The starting design was a 119-residue nanobody that lay against thioredoxin from Mycoplasmatota, using its CDR2, its CDR3 and one face of its framework. All structures and effects described here were computed from predictions of the binding interface, not measured.

Target sequence: MLKELNKEQVLQEIQTGKPKLLVFYAQWCGPCRMYKSSLEEIASKDGLDVLRVDIDAHKEFAGEAGVQSIPFSQVYNNGKLVKQFTGFKPYEVLKQDVQEILK

Starting design: QVQLVESGGGMVQPGGSLRLSCAASGFTFDEYTMSWVRRAPGKGPEWVSYIENFKDRILYADSVKGRFTISRDNAKNTLYLQMNSLKPEDTALYYCARFPTGPRSFHYWGQGTQVTVSS

Predicted complex (target, then binder):
């Protein structure tokens, strides 16, 4: 299941040290809506914790994260940012590109 | 500026075929992953097909596998979608999309070309 979170909640999730996929999005964003299907798949099929942040509701946090284009993804493992990327990814591409943290 | 111009849409009977083209300009075409996206009446965008510039990853949505073929001609800056065995549910506005390559890059869409499949 995808979690809709604010900054404090995201930081708490990252502090667990478990793998997290953090995604910044907006409701008006077409590619973000398509990406939601890929995110649901990787969460359900691969057990990846997916955290979503609406940039219109959390503008300061989005700015701090360096978001310039959406959807914007950050991969955390062991409490640290290990990878980030921009844009929609189909499920098969997303899974391949984050494969190292899915174990 | 980035331009993506789709063509080749039209009306066709169920079971028919169409070939869509997308002429790209204003960017280095062979550096970008390209995609076809469609929007059926009253529905949100649906990803159809995806092709990487030179890495040979080519993917299709389950609803079109075996019927649609995406291809690209990097020398002509053109993306194609061959659509065979068309069904009424394929009726949609079809867009050519350029995927971003980094944090300062954006998705771009063309204006779309209409495909209508009906008796």
């Amino acid at each position: 299941m995808l979690k809709e979170l604010n900054k404090e909640q995201v930081l708490q999730e990252i502090q667990t040290g478990k793998p997290k996929l953090l995604v910044f999005y907006a409701q008006w964003c077409g590619p973000c809506r398509m990406y939601k299907s890929s995110l649901e798949e990787i969460a359900s099929k691969d057990g990846l914790d997916v955290l979503r942040v609406d940039i219109d509701a959390h503008k300061e946090f989005a700015g701090e994260a360096g978001v310039q284009s959406i959807p914007f993804s950050q991969v955390y493992n062991n409490g640290k940012l290990v990878k980030q990327f921009t844009g929609f990814k189909p499920y098969e591409v997303l899974k391949q590109d984050v494969q190292e943290i899915l174990k | 500026q980035v331009q993506l111009v789709e063509s080749g849409g039209g009306m066709v009977q169920p079971g028919g075929s169409l070939r869509l083209s997308c002429a790209a300009s204003g960017f280095t075409f062979d550096e970008y992953t390209m995609s076809w996206v469609r929007r059926a009446p009253g529905k949100g965008p649906e990803w159809v097909s995806y092709i990487e510039n030179f890495k040979d990853r080519i993917l299709y949505a389950d609803s079109v596998k075996g019927r649609f073929t995406i291809s690209r001609d990097n020398a002509k800056n053109t993306l194609y979608l061959q659509m065979n065995s068309l069904k009424p549910e394929d009726t949609a506005l079809y867009y050519c999309a350029r995927f971003p390559t980094g944090p300062r890059s954006f998705h771009y869409w063309g204006q779309g070309t209409q495909v209508t499949v009906s008796s």

Numbering is sequential along each chain and follows no antibody scheme. The binder's framework residues Val37, Pro45 and Trp109 covered a target helix at Gly30, Pro31 and Met34, and its Trp47 rested on the target's Phe88 and Pro90. CDR2 reached the target helix bearing Glu92 to Asp97, while CDR3 lay along the target's Ser69 and Thr86 to Phe88. Every edit was made in the binder, on the best design so far, and judged against that design.

Round 1 combined Tyr50 to Val and Arg57 to Gly in CDR2 with Gly102 to Thr and His107 to Leu in CDR3. On the target, Tyr50 had touched Pro90 and Val93, Arg57 had engaged Val93, Gln96 and Asp97, and Gly102 had grazed Thr86. His107 had rested on target Pro31 and Gly87 and hydrogen-bonded to the Phe88 backbone. Predicted affinity was lower, and the variant could not be placed reliably. Lost packing and polar bonds probably contributed, but no single edit could be blamed.

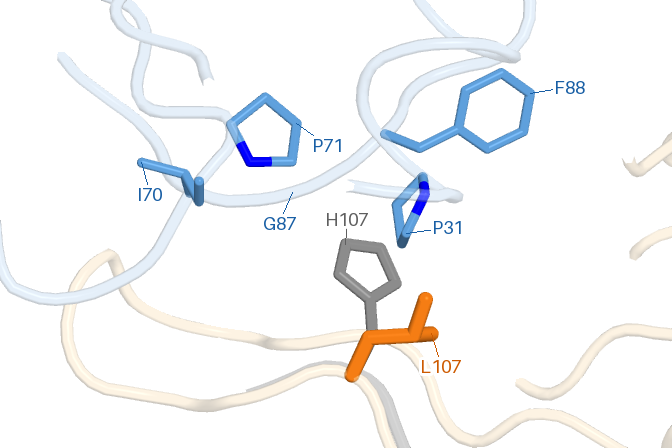
His107 to Leu, overlaid on the earlier pose, with the old side chain gray, the new one orange and target residues, including Pro31, Gly87 and Phe88, blue. Only one of the repeated predictions is pictured each time, with dashes for its possible hydrogen bonds; the text follows the consensus of the predictions, so the two can differ.

Round 2 changed Arg57 to Ser. The arginine had lain against target Val93, with a hydrogen bond to Gln96 and a salt bridge to Asp97. The predicted effect was negative, with no dependable pose. Serine is short and uncharged, so it likely could not replace those links.

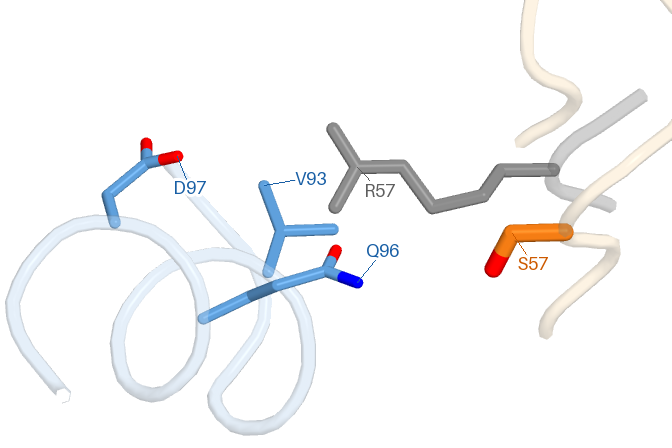
Arg57 to Ser beside target Val93, Gln96 and Asp97.

Round 3 changed Thr101 to Asp, at a CDR3 position with no steady target contact. The modelled interface improved, and the edit was carried forward. The aspartate made no steady contact either, but the binder's Arg104 now leaned on target Gln68. The benefit may have been indirect, through the shape of the loop.

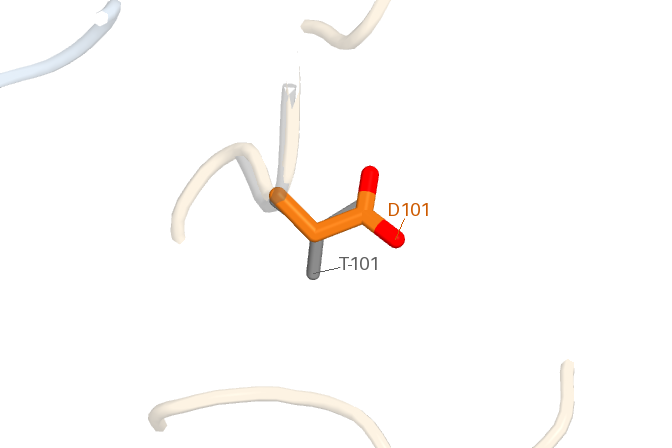
Thr101 to Asp, with no target residue near enough to be drawn.

Round 4 changed Pro100 to Ser in CDR3, where the proline had sat against target Thr86 and Gly87. Predicted affinity was much lower, and the binder's placement became uncertain. Proline restricts the backbone, so its ring may have braced the loop as well as supplying contact.

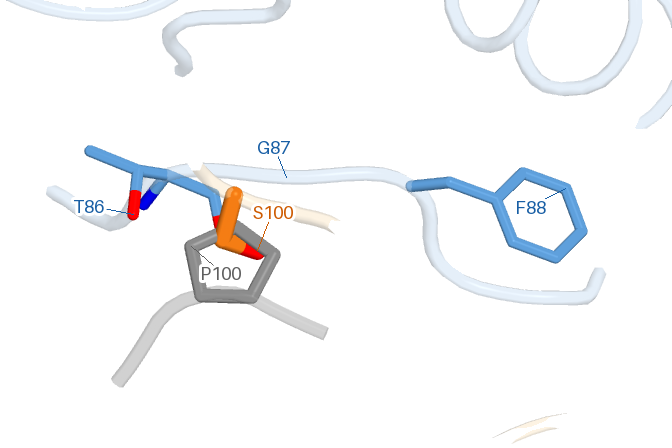
Pro100 to Ser near target Thr86, Gly87 and Phe88.

In round 5 the edit was Pro103 to Gln, at a CDR3 residue that had only brushed target Gln68, Ser69, Phe72 and Thr86. The modelled interface deteriorated sharply, leaving no trustworthy pose. Such light contacts did not explain the loss, which suggested a role in shaping the loop.

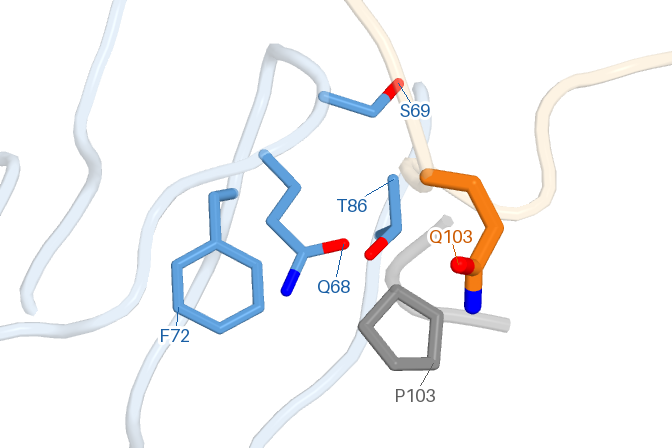
Pro103 to Gln, overlaid on the earlier pose, near target Gln68, Ser69, Phe72 and Thr86.

Round 6 made four CDR3 edits: Pro100 to Ala, Arg104 to Tyr, Phe106 to Tyr and His107 to Asp. On the target, Pro100 had met Thr86 and Gly87, Arg104 had met Gln68, Phe106 had met Ser69, and His107 had engaged Pro31, Gly87 and Phe88. The set was predicted to diminish binding greatly, and no reliable pose emerged. Losing Pro100 was a plausible cause, given round 4, but the edits could not be separated.

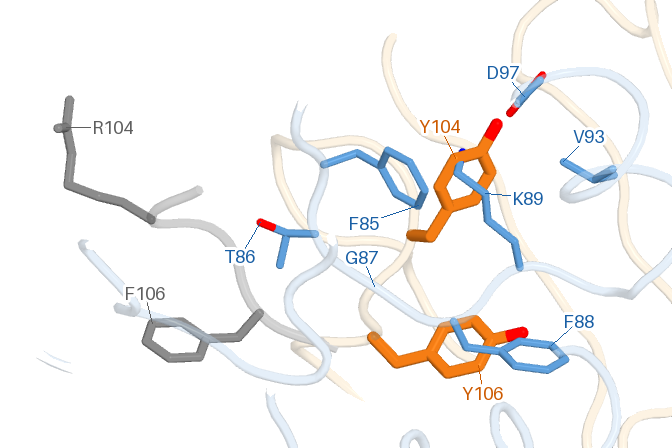
Arg104 to Tyr and Phe106 to Tyr, overlaid on the earlier pose, with target Phe85 to Lys89, Val93 and Asp97.

Round 7 tried Arg57 to Tyr, replacing the side chain that held target Val93, Gln96 and Asp97. The predicted effect was strongly negative, and the pose was uncertain. With both a small and a large neutral residue faring worse, arginine's positive charge and flexible reach seemed to matter.

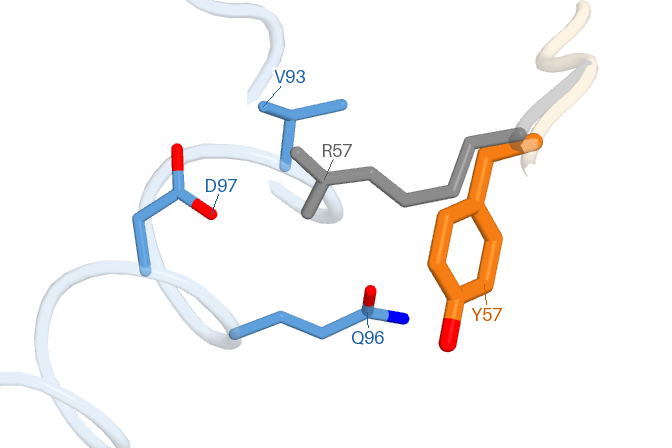
Arg57 to Tyr, overlaid on the earlier pose, beside target Val93, Gln96 and Asp97.

Round 8 changed Tyr50 to Ser, where the ring had covered target Pro90 and Val93. Predicted affinity was far lower, with no settled placement. Serine kept a hydroxyl but presumably left this hydrophobic patch poorly covered.

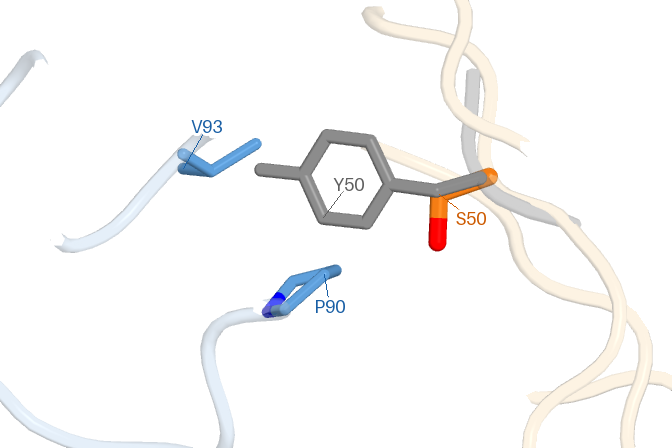
Tyr50 to Ser, overlaid on the earlier pose, beside target Pro90 and Val93.

Round 9 changed Phe99 to Ile in CDR3, where the ring had pressed against target Phe88. The edit was predicted to boost binding greatly and was kept alongside Asp101. Isoleucine only grazed Phe88, but the binder's Tyr50 gained contact with that ring, while its Arg104 eased away from target Gln68. The smaller hydrophobic side chain may have let Phe88 settle against Tyr50.

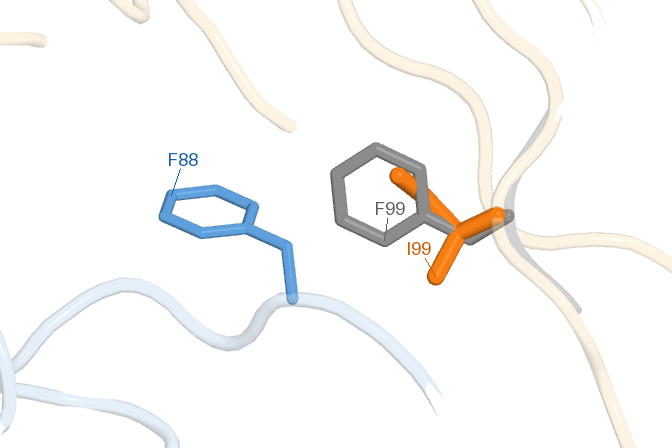
Phe99 to Ile beside target Phe88.

Round 10 combined Glu31 to Asp in CDR1 with Ile99 to Phe, Asp101 to Thr and Arg104 to Leu. Glu31 and Asp101 had made no steady contact, while Ile99 and Arg104 had lightly touched target Phe88 and Gln68, respectively. The modelled interface deteriorated severely, and the binder could not be placed with confidence. Undoing both retained edits was a likely cause, though the other two may have contributed.

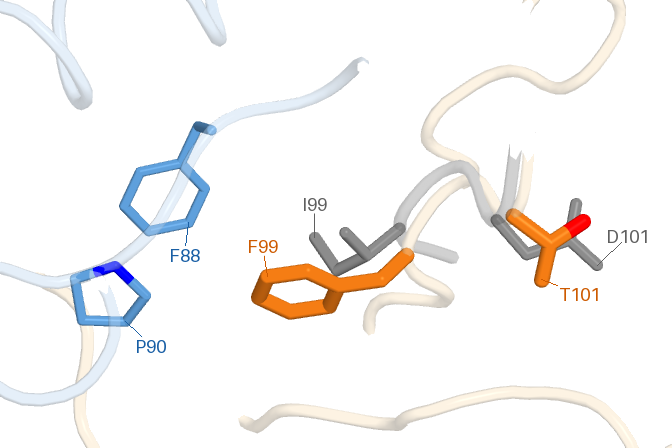
Ile99 to Phe and Asp101 to Thr, with target Phe88 and Pro90.

Round 11 changed Ser105 to Gly, at a CDR3 residue with a backbone hydrogen bond to target Ser69. Predicted affinity was lower. The bond survived, so the contacts did not explain the drop, although glycine may have loosened the loop.

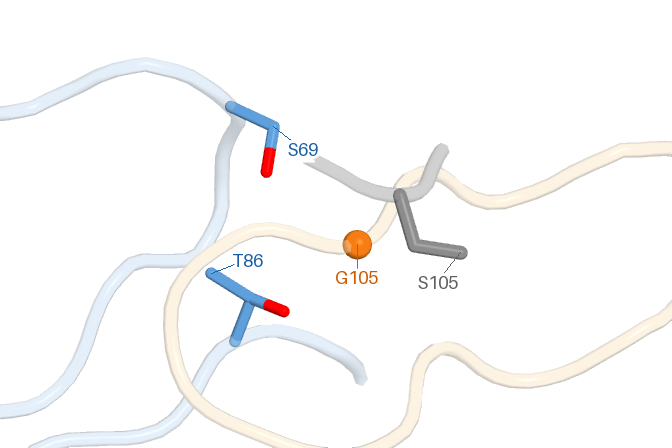
Ser105 to Gly near target Ser69 and Thr86.

Round 12 tested Arg104 to Leu alone, where the arginine had just reached target Gln68. The predicted effect was negative, even though leucine lay more fully against Gln68. A greasy side chain may have been a poor match for this polar part of the target.

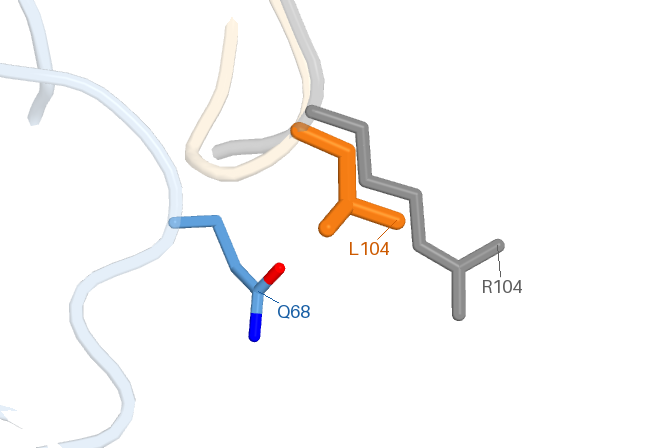
Arg104 to Leu beside target Gln68.

Round 13 changed Pro100 to Leu, at the contact with target Thr86 and Gly87. This was predicted to diminish binding sharply, and the pose was unreliable. Hydrophobic leucine had joined polar serine in faring badly, which pointed to proline's compact shape and rigidity.

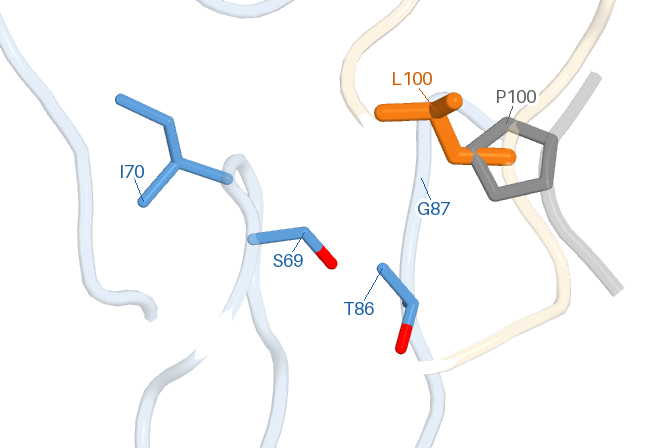
Pro100 to Leu near target Ser69, Ile70, Thr86 and Gly87.

Round 14 tried Tyr50 to Arg, replacing a ring that by then touched target Phe88, Pro90 and Val93. Predicted affinity was much lower, with no dependable pose. Burying a charge against these nonpolar residues was probably costly.

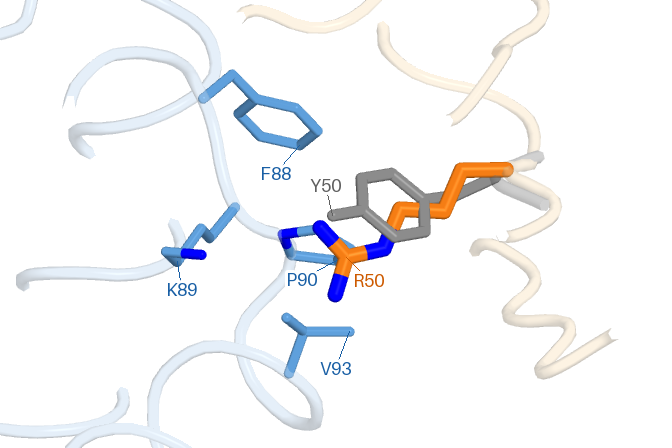
Tyr50 to Arg, overlaid on the earlier pose, with target Phe88, Lys89, Pro90 and Val93.

Round 15 changed Tyr50 to Lys, facing the same target patch. The predicted effect was strongly negative, and the placement was again uncertain. Serine, arginine and lysine all lack the broad aromatic face that this patch appeared to favor.

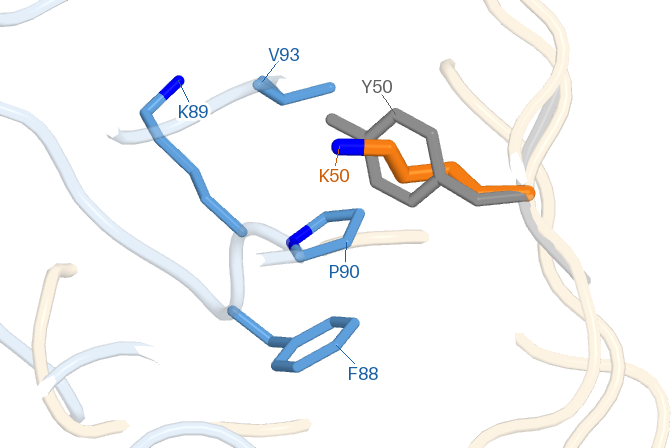
Tyr50 to Lys, overlaid on the earlier pose, with target Phe88, Lys89, Pro90 and Val93.

In round 16 the edit was Ser105 to Lys, at the backbone link to target Ser69. The modelled interface deteriorated greatly. The hydrogen bond remained and the binder's Arg104 regained closer contact with target Gln68, so the contacts offered no explanation. A long, positive side chain may have suited this part of the loop poorly.

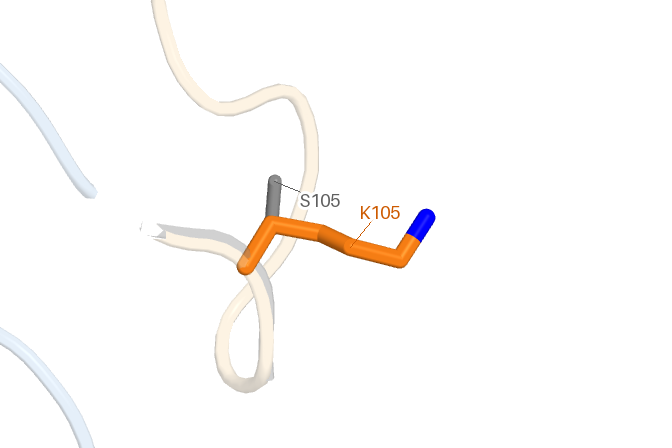
Ser105 to Lys, with no target residue near enough to be drawn.

Round 17 combined Phe54 to Ile in CDR2 with Gly102 to Ser, Arg104 to Gly and Phe106 to Lys in CDR3. Phe54 had made no steady contact, Gly102 and Arg104 had grazed target Thr86 and Gln68, respectively, and Phe106 had rested on target Ser69. Predicted affinity was higher, and all four edits were carried forward. Ile54 and Lys106 had no steady target partner, Ser102 still brushed Thr86, and Gly104 lightly touched target Gln68, Ser69 and Thr86. The binder's His107 lost a contact with target Pro71. These contacts did not explain the gain, and no one edit could be credited.

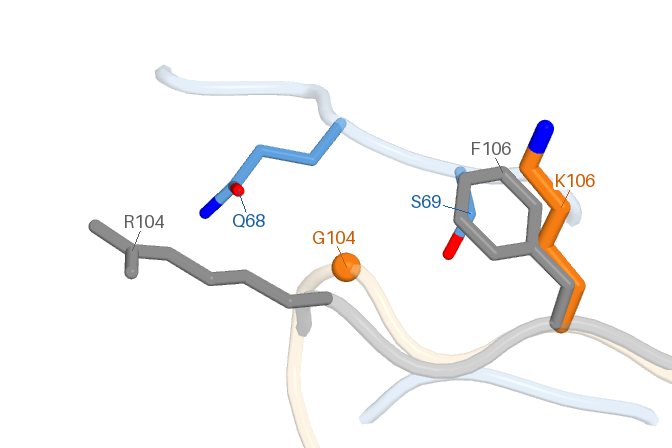
Arg104 to Gly and Phe106 to Lys near target Gln68 and Ser69.

Round 18 changed Ser105 to Asp, again at the backbone bond to target Ser69. Predicted affinity was essentially unchanged, so serine stayed. The bond persisted, as it had with glycine and lysine. A short polar side chain seemed acceptable here, although the neighboring residues had changed since those rounds.

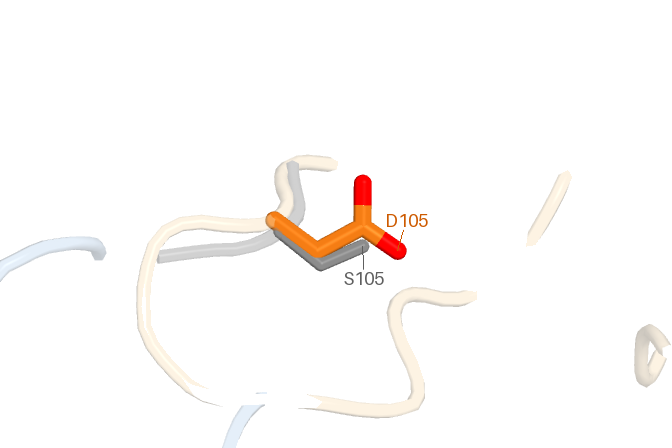
Ser105 to Asp, with no target residue near enough to be drawn.

Round 19 changed Leu59 to Asp in CDR2, where leucine had lain against target Glu92 and Val93. The predicted effect was strongly negative, with no reliable pose. Aspartate probably gave up hydrophobic contact while bringing a like charge close to Glu92.

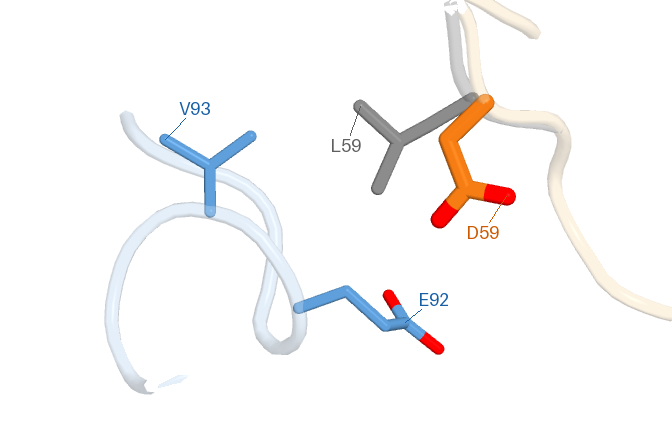
Leu59 to Asp, overlaid on the earlier pose, beside target Glu92 and Val93.

The best design overall came from round 17, with a confidently modelled interface and far higher predicted affinity than the start. It carried Phe54 to Ile, Phe99 to Ile, Thr101 to Asp, Gly102 to Ser, Arg104 to Gly and Phe106 to Lys.

Final design: QVQLVESGGGMVQPGGSLRLSCAASGFTFDEYTMSWVRRAPGKGPEWVSYIENIKDRILYADSVKGRFTISRDNAKNTLYLQMNSLKPEDTALYYCARIPDSPGSKHYWGQGTQVTVSS

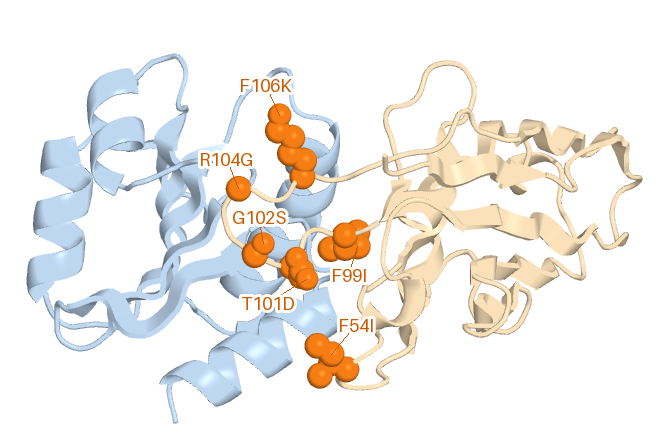
The final complex, with the target pale blue, the binder pale orange and the side chains that differ from the start as orange spheres.

Against this target, the predictions favored aromatic cover for Phe88, Pro90 and Val93, supplied by the binder's Trp47 and Tyr50, with isoleucine preferred to phenylalanine at binder position 99. Along the adjoining target helix they favored hydrophobic Leu59 and long, positive Arg57, which the binder's Lys55 joined in pairing with target Asp97 in the final design. In CDR3 they favored prolines at 100 and 103, aspartate over threonine at 101, and a short polar residue at 105. The binder's His107 kept its hydrogen bond to the target's Phe88 backbone, and framework Val37, Pro45 and Trp109 kept their helix contacts, though neither these nor Trp47 were tested singly. The predictions argued against small or positive residues at binder position 50, neutral ones at 57, an acid at 59, leucine at 104, glycine or lysine at 105, and the loss of either CDR3 proline.